# Single-residue changes in a minibinder against a phosphonate degradation HD-domain oxygenase

The target was a phosphonate degradation HD-domain oxygenase from Burkholderiales.

Target sequence: MNAPVTMTLSHIATLFEKHGTAYYGGEAISQTAHALQCAQLAEQAGERDAMVVAALLHDVGHLMLAESSTTDMRHQEAAADALAELFGADVTEPIRMHVAAKRYLCAVDPAYFDTLSPASVHSLRLQGGVYDDGQAETFAEQAHALEAVRLRRYDDLAKVVDLTTPPLSHYLDMAARCARQA

Starting binder sequence: MSEEARQAVIELILEQIAEVERSDLSPAQKAELIEQFKKLLERVRKGEINMSERSIRLYFELQFFMARRAQ

Predicted starting complex, target first:
Amino acid sequence: MNAPVTMTLSHIATLFEKHGTAYYGGEAISQTAHALQCAQLAEQAGERDAMVVAALLHDVGHLMLAESSTTDMRHQEAAADALAELFGADVTEPIRMHVAAKRYLCAVDPAYFDTLSPASVHSLRLQGGVYDDGQAETFAEQAHALEAVRLRRYDDLAKVVDLTTPPLSHYLDMAARCARQA
Amino acid sequence: MSEEARQAVIELILEQIAEVERSDLSPAQKAELIEQFKKLLERVRKGEINMSERSIRLYFELQFFMARRAQ
């Protein structure tokens, strides 16, 4: 039931209800607040609905893994795989790639590493560290690379204590409109 | 990486600095981006970064997008 699973919209809503009040790893906000802030940043930036939904759901792998008692490594892969029946590549692939986007940005942007929170630096090391030149090249050639680096920046910014956002229902309604089928 | 490819990347970075100068970004945003791009330029000149124009264009596209959307 938990992993590996295909997700429905009702399962997504349940994951946020059951696990979304937990603090987002090493940061001062909840998982739900982080997800809502990320979606709001994408929406305010004028992103297509698929990207706003990707931003909402990018860390849903953490919520899934909390149910299963599985370690929290590769949460982006678990999320993208679980969402692939419900959504197309425009949603799943920025999610799948957003951890790699961090490794890429560290490789190419001298200032980016210094902007990472201590929690993000710690997870970077566990995820394999900064990309070398060949890895960065391979990342940049992928079809969704631009979307993934934009999503990563929203992810980095979505850590504001006490920020007002639209409610979860606003973005779940958007997700329903993006879904392949019921 | 060939010296020709390195020079092409150097020229691209210099073009992006000029584009920042010509942009309608605020003086503070311009200064920040130019500082970042100059640091990247130095790493490319020193051979510390050997990525292609395509890889570095992705970075520039992101930086301009974010700067134009900054709150």

All structures and effects on binding described here were computed, and none was measured.

## Candidate 1: E61->D

The first change to the starting design, which served as the initial reference, was E61->D in binder helix 3, where the glutamate lay against target L146. Predicted binding was essentially unchanged, and the reference was kept.

The shorter aspartate only grazed L146, and binder R69 lost its hydrogen bond to the backbone of target A45. Neither interaction seemed to contribute much.

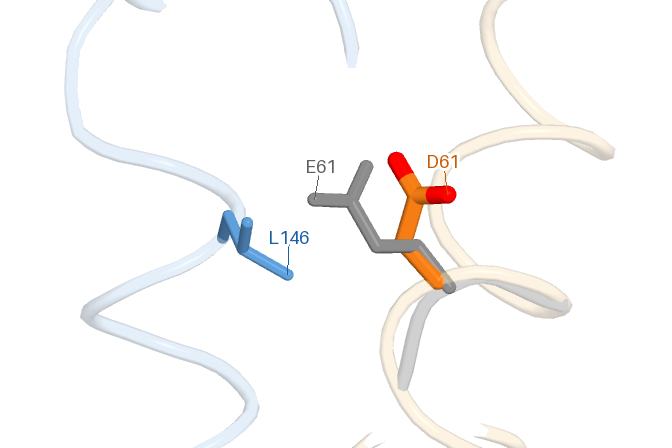
Close-up of E61->D with target L146, showing the old side chain in gray, the new one in orange and the target residue in blue. Dashes in these pictures mark polar contacts in a single prediction; the discussion ignores those that don't recur across predictions.

## Candidate 2: Y59->M

Binder Y59, in helix 3, rested on target V108 and D109. It formed a hydrogen bond to D109 and, through its backbone, to target Y104. Replacing it with methionine reduced predicted binding, so the change was dropped.

M59 still contacted V108 and D109 and also reached target L105, but the hydrogen bonds from this position were gone. Nearby, binder L58 lost contact with target F139. Methionine supplies nonpolar bulk but lacks the flat ring and hydroxyl that probably suited tyrosine to this partly polar patch.

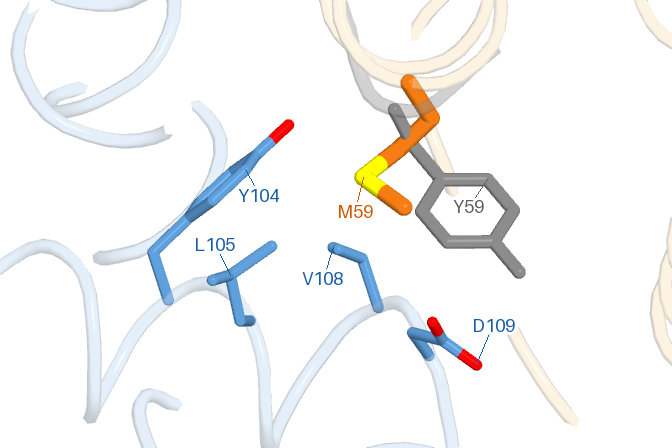
Close-up of Y59->M with target Y104, L105, V108 and D109.

## Candidate 3: Y59->R

The same tyrosine, with its contacts to target Y104, V108 and D109, was next changed to arginine. Predicted binding was greatly reduced, and Y59 was retained.

R59 touched only V108 and formed no salt bridge with D109, despite their opposite charges. The binder shifted on the target: its R43 paired with target D133, while its M51 left target V108 and its L58 left target F139. A flexible, charged side chain apparently held this part of the interface in place even less well than methionine.

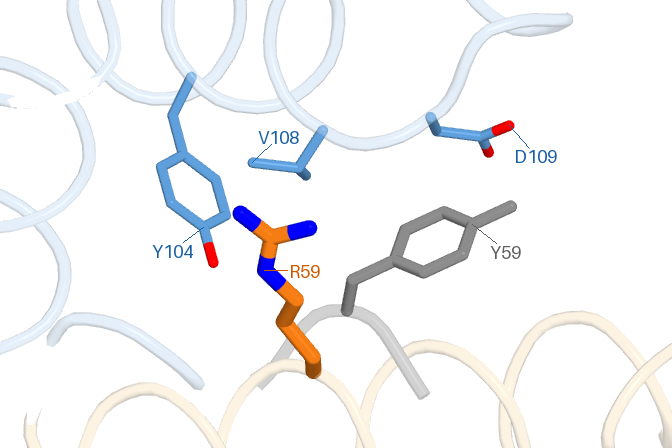
Close-up of Y59->R with target Y104, V108 and D109.

## Candidate 4: N50->H

N50, in the binder loop preceding helix 3, hydrogen-bonded to target D133 through both its backbone and its side chain. With histidine here, predicted binding stayed about the same, and the reference did not change.

H50 preserved this bonding and also packed against D133. Elsewhere, binder R54 gained a hydrogen bond to the backbone of target A140, and binder Y59 lost its backbone bond to target Y104. Histidine can donate a hydrogen bond much as asparagine does, which probably explains the even exchange.

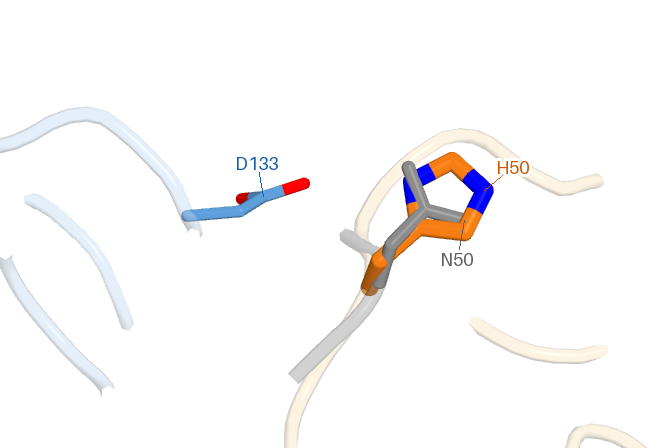
Close-up of N50->H with target D133.

## Candidate 5: E48->D

E48, in the same binder loop, had no persistent contact with the target and was shortened to aspartate. This improved predicted binding, and the candidate became the reference.

D48 made only marginal contact with target D133. Binder S55 gained packing against target E137, while binder R54 came away from target E141. These small differences did not explain the gain, although an indirect effect on the shape of the loop was possible.

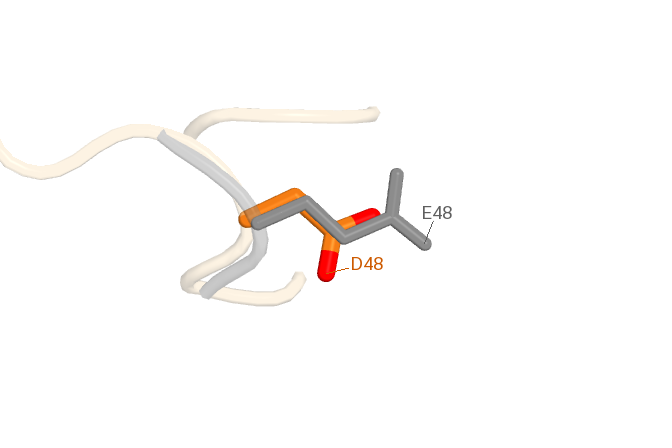
Close-up of E48->D, with no target residue near enough to be drawn.

## Candidate 6: R69->N

Near the end of helix 3, binder R69 lay against target A45 and hydrogen-bonded to its backbone. Changing it to asparagine left predicted binding about level with the reference, and the change was not adopted.

N69 kept the packing on A45 without the hydrogen bond. Some contacts rearranged at the opposite end of the helix, where binder M51 left target D133 and A136. The charge and hydrogen bond of the arginine thus appeared dispensable.

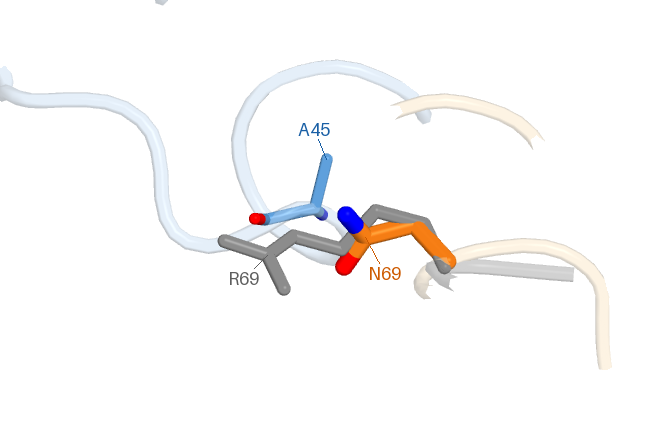
Close-up of R69->N with target A45.

## Candidate 7: S55->Y

Binder S55, early in helix 3, packed against and hydrogen-bonded to target E137, and its backbone bonded to target Y104. Tyrosine was substituted for it. Predicted binding was sharply reduced, and the serine stayed.

The complex could not be modelled with confidence, so no new contacts could be assigned. Serine sat close against the target, and a large aromatic ring probably could not fit without pushing the helix away.

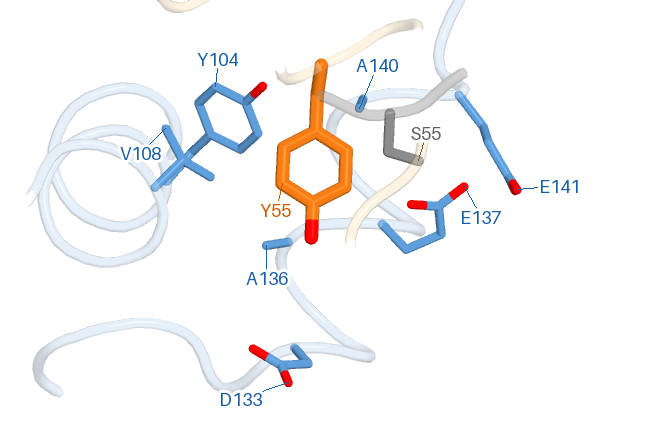
Close-up of S55->Y with target Y104, V108, D133, A136, E137, A140 and E141.

## Candidate 8: F65->L

The ring of F65, in the later part of binder helix 3, lay on target A45 and R150. Its replacement by leucine strongly reduced predicted binding and was rejected.

No reliable binding arrangement emerged. Leucine is also hydrophobic, but it is smaller and has no flat face. The phenyl ring may have been needed to span the methyl group of A45 and the long side chain of R150.

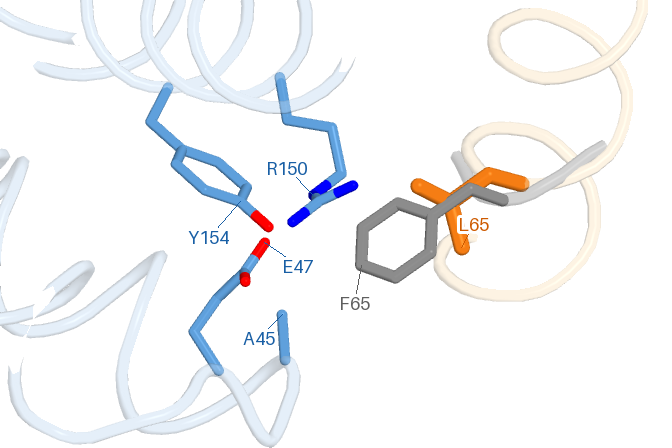
Close-up of F65->L with target A45, E47, R150 and Y154.

## Candidate 9: R69->A

Binder R69, which packed on target A45 and bonded to its backbone, was trimmed to alanine. There was no appreciable change in predicted binding, and the reference was kept.

Even this small side chain maintained contact with A45. Farther away, binder M51 exchanged its contact with target D133 for one with target Y104. As with asparagine, the result suggested that the long, charged arginine offered little net benefit.

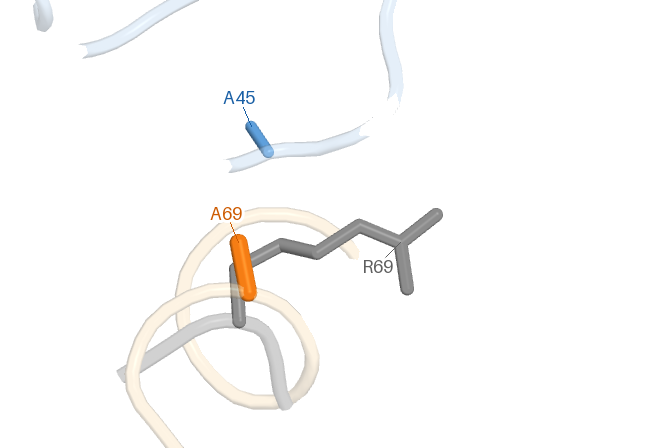
Close-up of R69->A with target A45.

## Candidate 10: F65->V

Valine was placed at binder position 65, where phenylalanine contacted target A45 and R150. Predicted binding was again reduced by a wide margin, and F65 was retained.

The position of the binder on the target became uncertain. Valine covers even less surface than leucine, and its branching next to the backbone is unfavorable in helices. Because leucine had fared similarly, loss of the ring was the likelier cause.

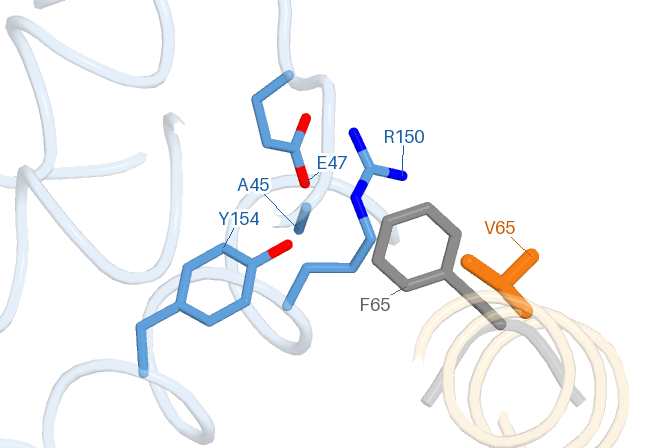
Close-up of F65->V with target A45, E47, R150 and Y154.

## Candidate 11: Q63->R

Q63, in binder helix 3, only brushed target D109 and R153. The change to arginine markedly reduced predicted binding and was not carried forward.

R63 did form a salt bridge with D109, but binder M51 lost contact with target D133 and A136, and binder S55 no longer packed on target E137. The new positive charge may have been repelled by R153, or it may have disturbed the association of binder Y59 with D109. The contacts alone did not account for so large an effect.

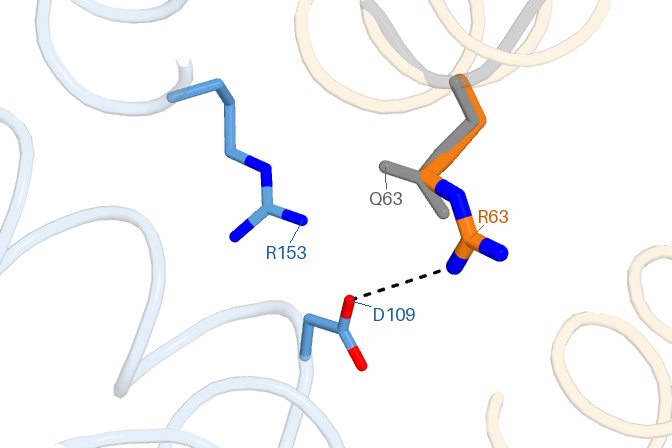
Close-up of Q63->R with target D109 and R153.

## Candidate 12: R69->I

Isoleucine was introduced in place of binder R69, which lay on target A45 and hydrogen-bonded to its backbone. Predicted binding was improved. This candidate, carrying both D48 and I69, became the reference.

I69 packed on A45 without a hydrogen bond, and binder M51 gained a contact with target A107. Asparagine and alanine had also touched A45, but with no benefit, so contact alone was evidently insufficient. The greater nonpolar bulk of isoleucine probably covered this spot better, one helical turn from binder F65.

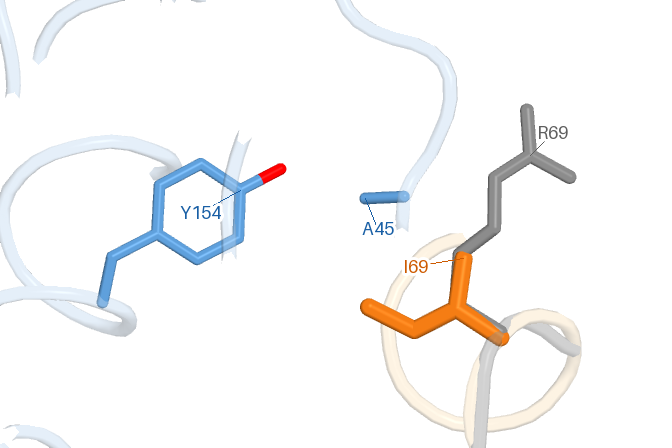
Close-up of R69->I with target A45 and Y154.

## Candidate 13: M51->K

M51, in the binder loop, nestled against target A107, V108, D133 and A136. With lysine in its place, predicted binding was reduced, and the methionine was kept.

K51 touched the same residues and added a salt bridge to D133. However, binder N50 and S52 lost their backbone hydrogen bonds to target D133 and E137, respectively, and binder R43 lost its bond to the backbone of target V108. Accommodating a charge in this largely nonpolar site probably unsettled the loop at a cost greater than the salt bridge repaid.

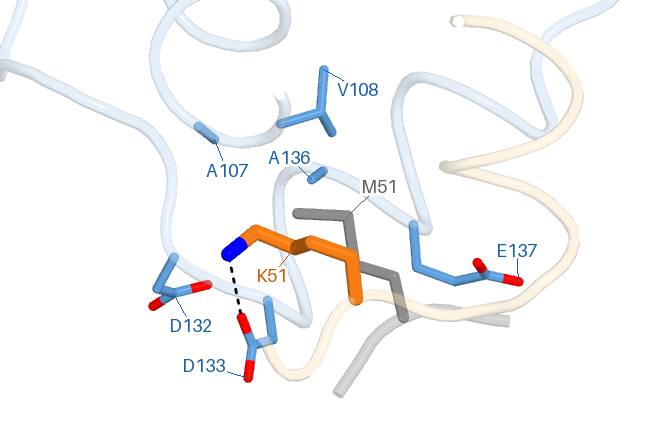
Close-up of M51->K with target A107, V108, D132, D133, A136 and E137.

## Candidate 14: M51->L

The same methionine, lying on target A107, V108, D133 and A136, was changed to leucine. Predicted binding was comparable to that of the reference, which remained in place.

L51 gave up A107 and V108 and packed on target D133, A136 and E137, while binder S55 gained a hydrogen bond to E137. Taken with the lysine result, this suggested that staying nonpolar mattered more than the exact residues contacted.

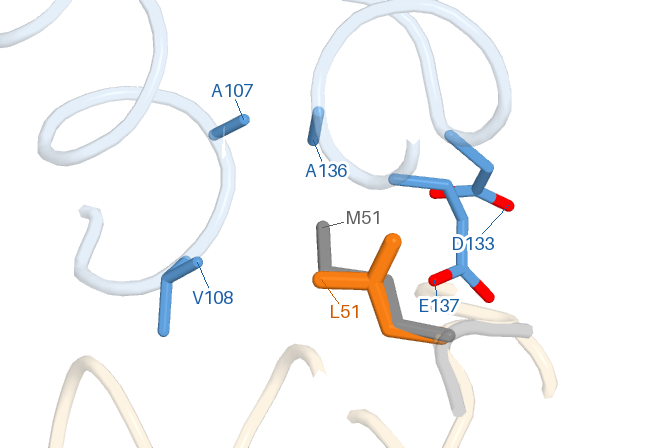
Close-up of M51->L with target A107, V108, D133, A136 and E137.

## Candidate 15: S52->D

S52, in the binder loop just before helix 3, hydrogen-bonded to target E137 through its backbone and side chain. Aspartate at this position severely reduced predicted binding and was discarded.

The prediction gave no dependable placement of the binder. The change replaced a hydrogen-bond donor with a negative charge beside target E137 and near E141, making electrostatic repulsion the likely cause.

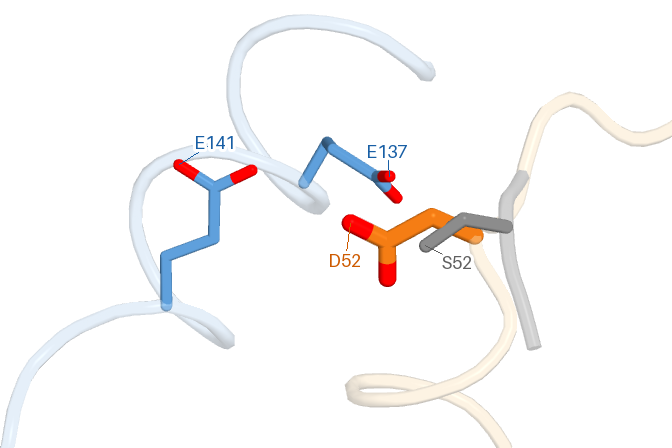
Close-up of S52->D, overlaid on the reference pose, with target E137 and E141.

## Candidate 16: F65->I

Binder F65, resting on target A45 and R150, was changed to isoleucine. The outcome was a large reduction in predicted binding, and the reference stood.

As with leucine and valine, no trustworthy complex was obtained. The similar behavior of these aliphatic residues suggested a need for the size or flat shape of the ring, beyond hydrophobicity alone.

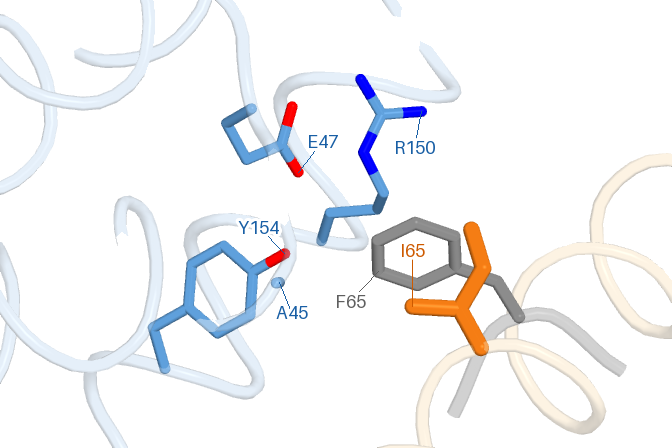
Close-up of F65->I with target A45, E47, R150 and Y154.

## Final design and preferences of the target

The best design was candidate 12, which combined E48->D and R69->I. Its predicted binding was greatly improved over the starting design, and its interface was modelled with confidence.

Final binder sequence: MSEEARQAVIELILEQIAEVERSDLSPAQKAELIEQFKKLLERVRKGDINMSERSIRLYFELQFFMARIAQ

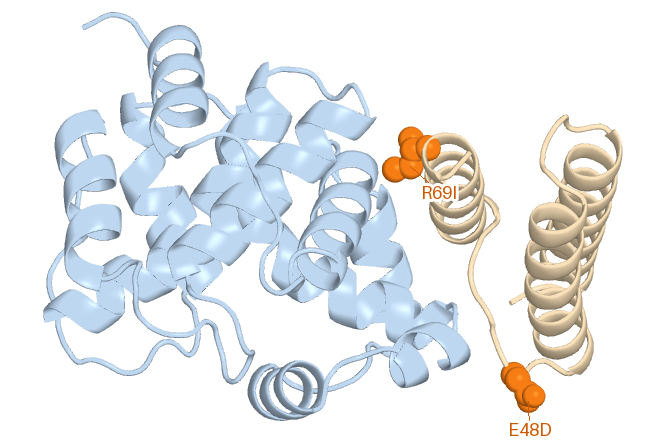
The whole final complex, with the target in pale blue, the binder in pale orange and the side chains that differ from the start as orange spheres.

Binder helix 3 and the loop before it carried most of the modelled interface. At its center, binder L58 packed on target Y104, F139, A140, A145, L146 and V149, and binder L62 on target L105, V149, R150 and R153. Binder M66 lay on target R153, and binder R43 reached target V108 and P110 from helix 2. These positions were not varied, so their roles were inferred from contacts alone.

Along the helix, the predictions favored aromatic residues on either side of this center: tyrosine at binder position 59 against target V108 and D109, and phenylalanine at 65 against target A45 and R150. They also favored a small serine at 55 and a bulky nonpolar isoleucine at 69, while accepting either glutamate or aspartate at 61. In the binder loop, they favored methionine or leucine at 51, a hydrogen-bond donor at 50 facing target D133, serine at 52 facing target E137 and, for unclear reasons, aspartate at 48.

The predictions disfavored removing the ring at binder position 59 or 65, adding bulk at 55, and placing a negative charge at 52. Positive charges at 51, 59 and 63 also reduced predicted binding, even where they formed a salt bridge with an acidic target residue.